Interviewer: We start with a nanobody against a DUF1040 family protein from Bacillaceae.

Target: MNEKKRETERINRMLRLFQEIWETNSDMRFFQLMDMLQREYASKKNGYGKREGFELDSKGYKFPISFVDLFYLEDNVFEEFLQEYINEVENRK

Starting nanobody: EVQLVESGGGLVQAGGSLRLSCVASGINLRLYRIAWYRQPPGNERDWVATILWRDTMYADSVKGRFTVSRDNAKNTLYLQMNSLEPEDTATYYCWDSEHRIWGQGTLVTVSS

A model of the two together, with the target as the first chain:
Amino acid sequence: MNEKKRETERINRMLRLFQEIWETNSDMRFFQLMDMLQREYASKKNGYGKREGFELDSKGYKFPISFVDLFYLEDNVFEEFLQEYINEVENRK
Amino acid sequence: EVQLVESGGGLVQAGGSLRLSCVASGINLRLYRIAWYRQPPGNERDWVATILWRDTMYADSVKGRFTVSRDNAKNTLYLQMNSLEPEDTATYYCWDSEHRIWGQGTLVTVSS
């Protein structure tokens, strides 16, 4: 059984989409932008990947948080989401 | 200098509504996880609600009654409190998790 190599050209496509989004959100750090996009994906996909956990506040007490885990998501699915996200932002109602 | 200033507290009868504000300066609120906490008289501060981007989370005791929202143009966070109960009496604080700063608090008193 031969495992097919993922298409290298997707890297440039996805990076350009990401760059376009980040340029319109240039006040975000890289991982802020990633967190925002992952949550937007989960919201659009009925909560896919959404996890809950806890962090410590300034007094050391736990408080609940959420995050999105997309580890198993294939690149083509996320690329399609990025394209849709850009289109929706560009299309004012 | 980063500052958070709460306002909108007051005396309200049980069943009533109140909206709190948290105005930020020195940071752009839209970028950070911001939380509402409350401290009942003689008790520790308790987490109430959190907003990050468009995601919100609520303590079980306030779900369905409290709503957090943000006005990015005014750099202001809101806590809309409906169906208030005497147990909601507390000083309410906003907290910025990244900069680890608290506001001064605003007192809410719910009379029966």

How does it sit?

Designer: CDR1 lies against target Asp27 and Met28, while CDR2 meets the helix bearing target Asp35, Arg39 and Glu40. The framework and CDR3 cover the target stretch from Asp57 to Pro64. The structures and binding changes here are a model's predictions, not observations. Numbering is sequential along each chain, with no antibody scheme, and residues are the nanobody's unless assigned to the target.

Interviewer: What does Leu31Asn + Leu52Glu do?

Designer: In CDR1, Leu31 rests on target Asp27 and Met28, with a backbone hydrogen bond to target Gln32. In CDR2, Leu52 only grazes target Asp35 and Arg39. Predicted affinity increases, making this variant the incumbent, the design that further mutations build on. Asn31 adds a hydrogen bond to target Asp27. Glu52 forms a salt bridge with target Arg39, lies against target Ile65 and hydrogen-bonds to target Ser66. Polar side chains seem to suit these surroundings, though neither mutation can take sole credit.

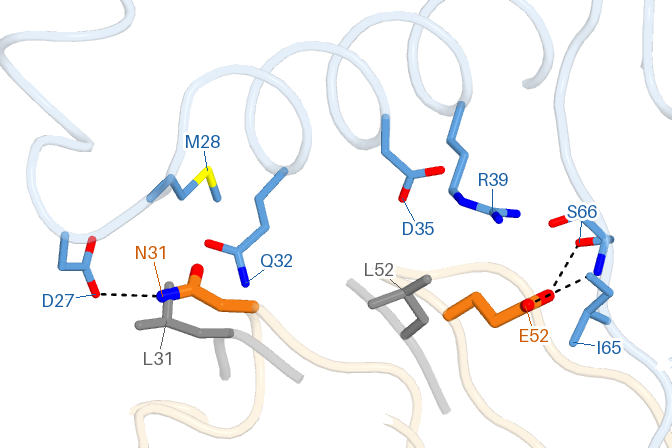
Leu31Asn + Leu52Glu, with old side chains gray, new ones orange and target residues, including Asp27, Arg39 and Ser66, blue. Only one of the repeated predictions is pictured each time, with dashes for its possible hydrogen bonds; only those that persist from model to model count as bonds in the text.

Interviewer: And Asp55Val?

Designer: Asp55, in CDR2, forms salt bridges with target Arg39 and Lys50. Predicted affinity is much lower. Valine still touches target Arg39 but cannot pair with either charge, which probably explains the loss. Glu52 also loses its hydrogen bonds to target Ser66.

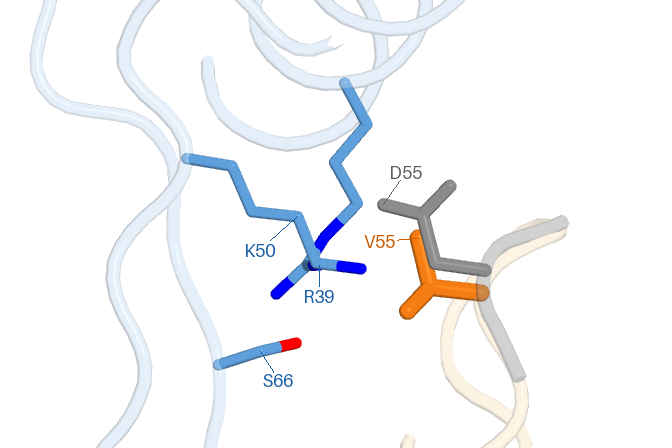
Asp55Val beside target Arg39, Lys50 and Ser66.

Interviewer: What about Asn28Ala + Arg100Met?

Designer: Asn28, in CDR1, hydrogen-bonds to target Asp27, and Arg100, in CDR3, skims target Leu56, Asp57 and Ser58. Predicted affinity is about the same, so the incumbent stays. Ala28 gives up the hydrogen bond and Met100 settles against target Ser58. Either both changes matter little or they offset each other.

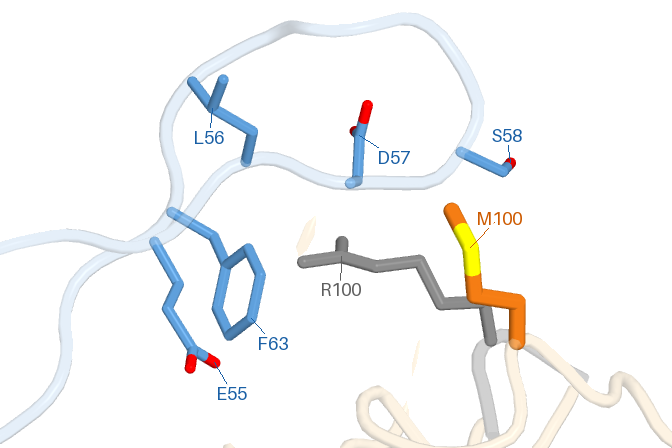
Arg100Met near target Leu56, Asp57 and Ser58.

Interviewer: How does Glu52Arg fare?

Designer: Glu52 engages target Arg39, Ile65 and Ser66. This mutation is expected to reduce affinity sharply. Arginine gains a salt bridge to target Asp35, but loses the bonds to target Ser66 and puts a positive charge beside target Arg39, so repulsion is a likely cause. Arg30 and Arg33 lose their salt bridges too.

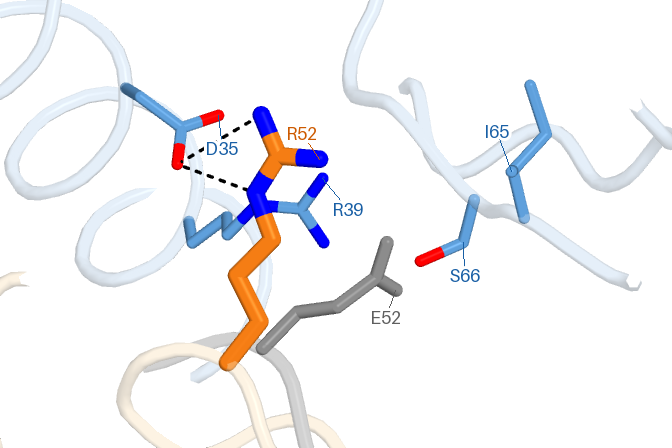
Glu52Arg among target Asp35, Arg39, Ile65 and Ser66.

Interviewer: And Arg54His?

Designer: Arg54, in CDR2, pairs with target Glu40. Predicted affinity is essentially unchanged, and the mutation is not kept. Histidine loses the salt bridge but leans on target Arg39, which may compensate.

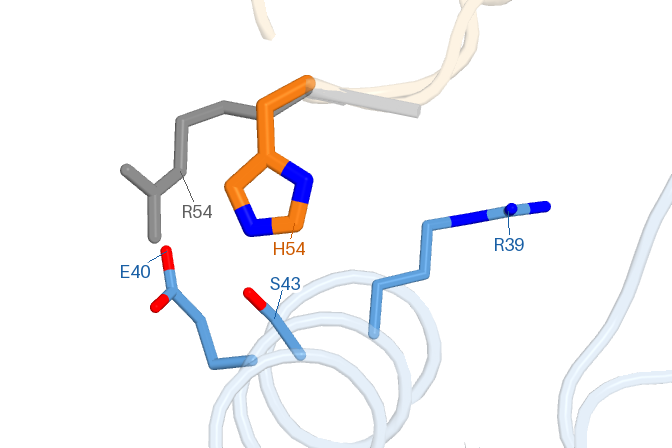
Arg54His with target Arg39, Glu40 and Ser43.

Interviewer: What happens with Glu98Gly + Arg100Ala?

Designer: Glu98, in CDR3, makes a salt bridge to target Arg29, while Arg100 has only glancing contacts. Predicted affinity decreases. Gly98 has no lasting contact, and Ala100 hardly reaches target Ser58. Since position 100 has already tolerated methionine, the missing salt bridge is the likelier cause, although glycine may also loosen the loop.

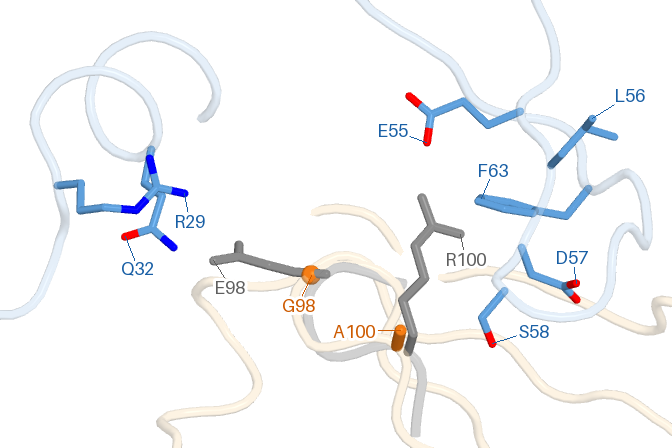
Glu98Gly + Arg100Ala near target Arg29 and Ser58.

Interviewer: What about Arg30Gly + Glu52Gly?

Designer: Arg30, in CDR1, hydrogen-bonds to target Asn25 and pairs with target Asp27, while Glu52 holds target Arg39 and Ser66. Predicted affinity is far lower. The nanobody cannot be placed reliably, so there are no new contacts to describe. Stripping polar side chains from two loops plausibly removes too much support, but their shares cannot be separated.

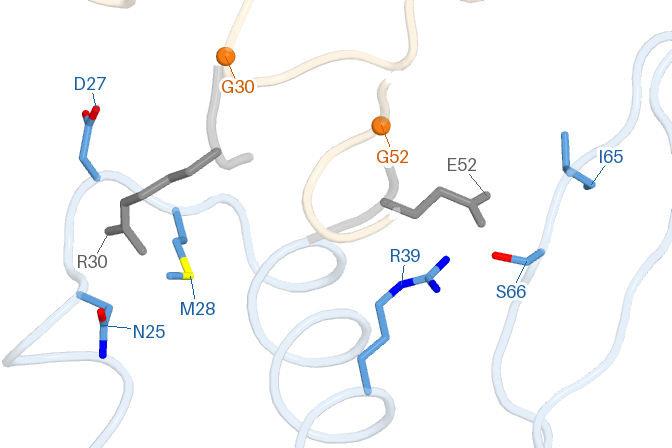
Arg30Gly + Glu52Gly with target Asn25, Asp27, Arg39 and Ser66.

Interviewer: And Arg100Tyr?

Designer: Arg100 brushes target Leu56, Asp57 and Ser58. With tyrosine, predicted affinity holds roughly steady, and the incumbent remains. The ring only grazes target Ser58, suggesting that this position contributes little.

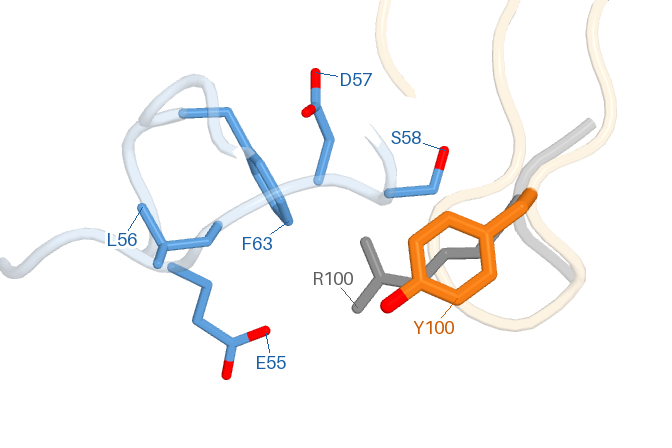
Arg100Tyr beside target Leu56, Asp57 and Ser58.

Interviewer: What does Arg33Gly + Trp95Arg do?

Designer: Arg33, in CDR1, pairs with target Asp35, though it sits near the like charge of target Arg39. Trp95, in CDR3, lies against target Asp57 and Phe63. Predicted affinity decreases steeply. Gly33 makes no stable contact, and Arg95 scarcely meets target Asp57. Losing both a salt bridge and a broad aromatic surface probably accounts for it, in unknown proportions.

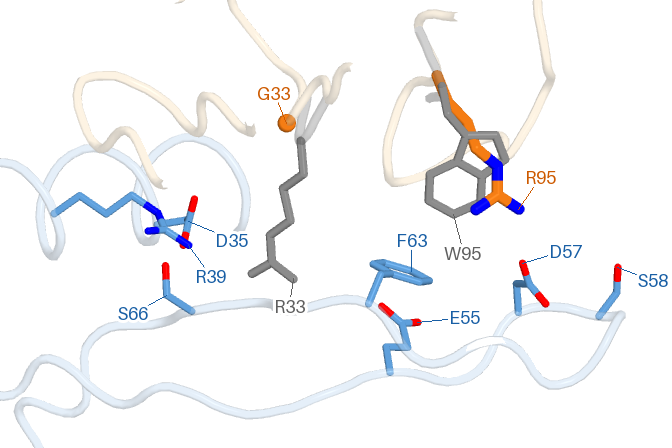
Arg33Gly + Trp95Arg among target Asp35, Arg39, Asp57 and Phe63.

Interviewer: How about Arg30Lys + Trp53Ala?

Designer: Arg30 bonds to target Asn25 and Asp27. Trp53, in CDR2, spreads over target Met28, Met36, Arg39 and Glu40, hydrogen-bonding to the last. The pair is expected to reduce affinity. Lys30 keeps the charge but neither bond, and Ala53 retains only target Met36. Arginine's forked tip and tryptophan's breadth may both matter, though this variant isolates neither.

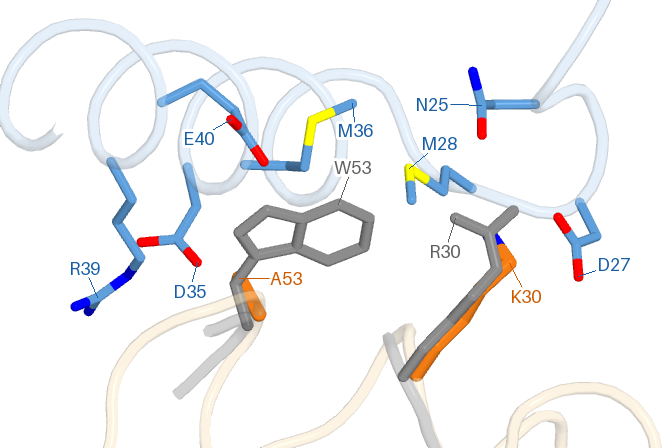
Arg30Lys + Trp53Ala with target Asn25, Asp27, Met28, Met36 and Glu40.

Interviewer: And Glu52Gln?

Designer: Glu52 has its salt bridge to target Arg39, contact with target Ile65 and hydrogen bonds to target Ser66. Predicted affinity is higher, and this variant becomes the incumbent. Gln52 hydrogen-bonds to both target Asp35 and Arg39. Meanwhile Arg33 switches from target Asp35 to target Glu55 and lies against target Phe63 and Ile65.

An amide can both donate and accept hydrogen bonds, so it probably suits a spot between opposite charges, where glutamate or arginine would attract one neighbor and repel the other. The salt bridge at position 52 appears dispensable.

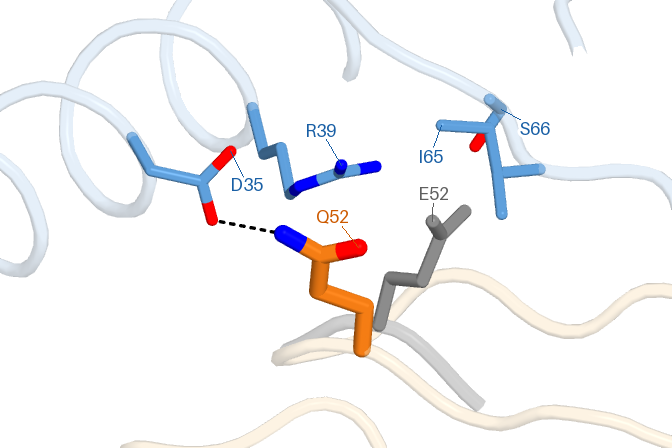
Glu52Gln among target Asp35, Arg39, Ile65 and Ser66.

Interviewer: What comes of Arg54Ser + Ser97Thr?

Designer: Arg54 now pairs with target Glu40 and hydrogen-bonds to target Ser43. Ser97, in CDR3, lightly touches target Glu55 and Phe63. Predicted affinity is lower than the new incumbent's. Thr97 rests on target Phe63, but Ser54 loses steady contact and Arg30 loses its salt bridge. Given that histidine is tolerated at position 54, serine may simply be too short to reach the helix, although threonine could share the blame.

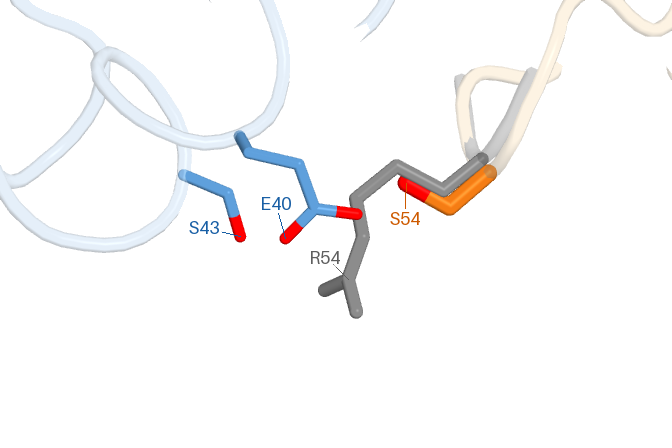
Arg54Ser near target Glu40 and Ser43.

Interviewer: And Tyr32Glu + Arg33Ser?

Designer: Tyr32, in CDR1, skims target Arg29 and Gln32, while Arg33 engages target Glu55, Phe63 and Ile65. Together they are expected to reduce affinity when mutated this way. Neither new side chain holds a contact, and Gln52 trades its hydrogen bonds with target Asp35 and Arg39 for one to the backbone of target Ser66. Arg33 may help organize this polar cluster, but an effect of Tyr32Glu cannot be excluded.

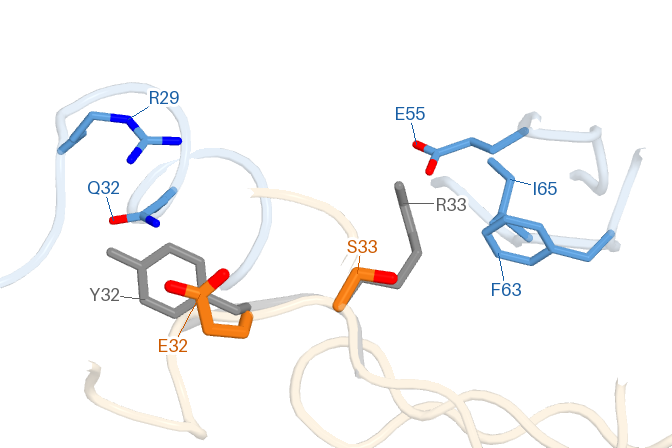
Tyr32Glu + Arg33Ser with target Arg29, Gln32, Glu55, Phe63 and Ile65.

Interviewer: What about Asn28Tyr + Ser97Leu?

Designer: Asn28 hydrogen-bonds to target Asp27, and Ser97 just reaches target Glu55 and Phe63. There is no clear change in predicted affinity, so neither is kept. Tyr28 lies against target Asp27 and Leu97 against target Phe63, while Arg33 comes away from target Phe63 and Ile65. Leucine may merely exchange one contact for another.

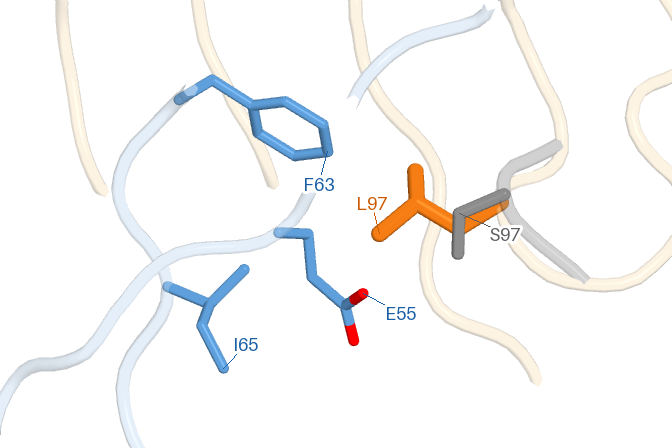
Ser97Leu beside target Glu55, Phe63 and Ile65.

Interviewer: And Asn28Tyr alone?

Designer: Asn28 again starts with its hydrogen bond to target Asp27. Predicted affinity stays about level, and the incumbent stands. The ring rests on that aspartate without bonding to it. Together with the alanine variant, this suggests the hydrogen bond is not essential.

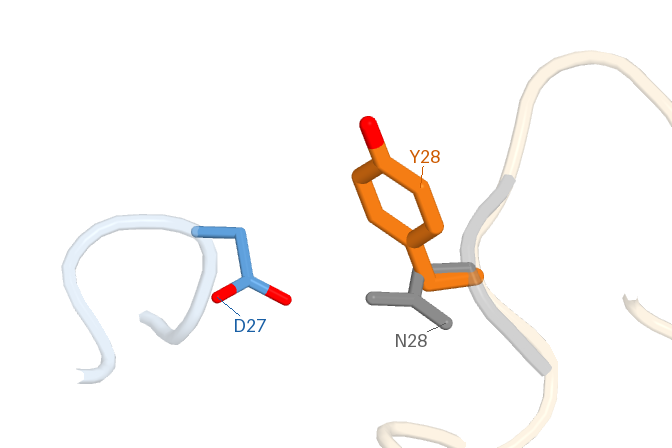
Asn28Tyr next to target Asp27.

Interviewer: What does Glu98Arg do?

Designer: Glu98 pairs with target Arg29. On reversing the charge, predicted affinity decreases. Arg98 finds no steady partner, and Arg54 loses its hydrogen bond to target Ser43. Glycine and arginine both forfeit the salt bridge at position 98, so its loss is the simplest shared explanation.

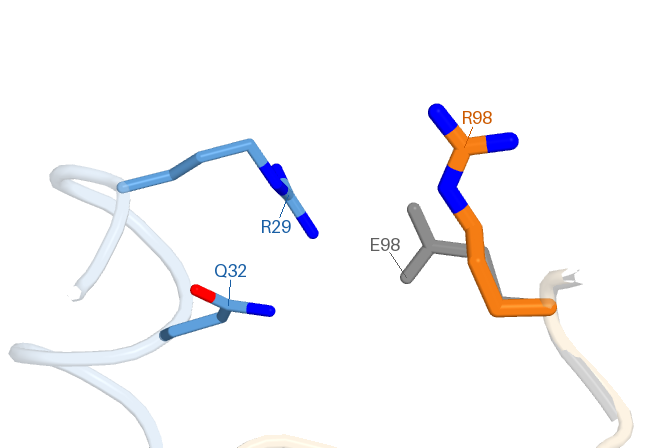
Glu98Arg near target Arg29 and Gln32.

Interviewer: Which design comes out best overall?

Designer: The incumbent, which carries Leu31Asn + Leu52Gln relative to the start. Its predicted affinity is higher than the starting design's, and its interface is modelled with confidence.

Final nanobody: EVQLVESGGGLVQAGGSLRLSCVASGINLRNYRIAWYRQPPGNERDWVATIQWRDTMYADSVKGRFTVSRDNAKNTLYLQMNSLEPEDTATYYCWDSEHRIWGQGTLVTVSS

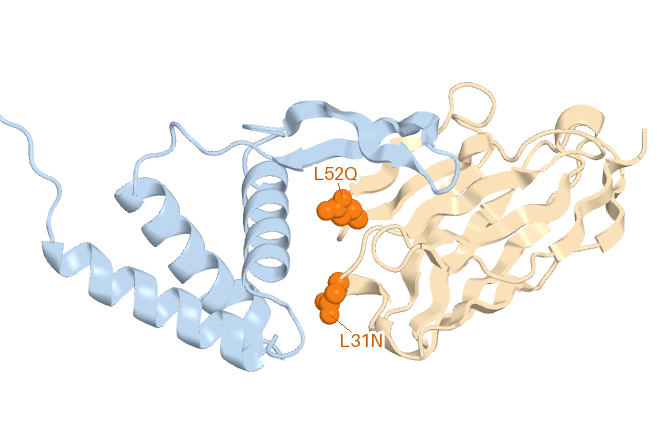
The whole final complex, with the target pale blue, the nanobody pale orange and the side chains changed by Leu31Asn + Leu52Gln as orange spheres.

Interviewer: So what does this target want from a binder?

Designer: The predictions favor side chains matched to its patchwork of charges. The clearest evidence, from single mutations, supports a neutral amide at position 52 between target Asp35 and Arg39, an acid at 55 facing target Arg39 and Lys50, and an acid at 98 facing target Arg29.

Paired mutations give less certain support for asparagine at 31, arginines at 30 and 33 that reach target acids, and tryptophans at 53 and 95 for broad packing. Position 54 seems to need a side chain long enough to reach the helix. Positions 28 and 100 tolerate the substitutions tried, and extra bulk at 97 brings no evident gain.

The predictions argue against a positive charge at 52 or 98, against replacing the acid at 55 with a nonpolar side chain, and against trimming the large contact residues to glycine, alanine or serine.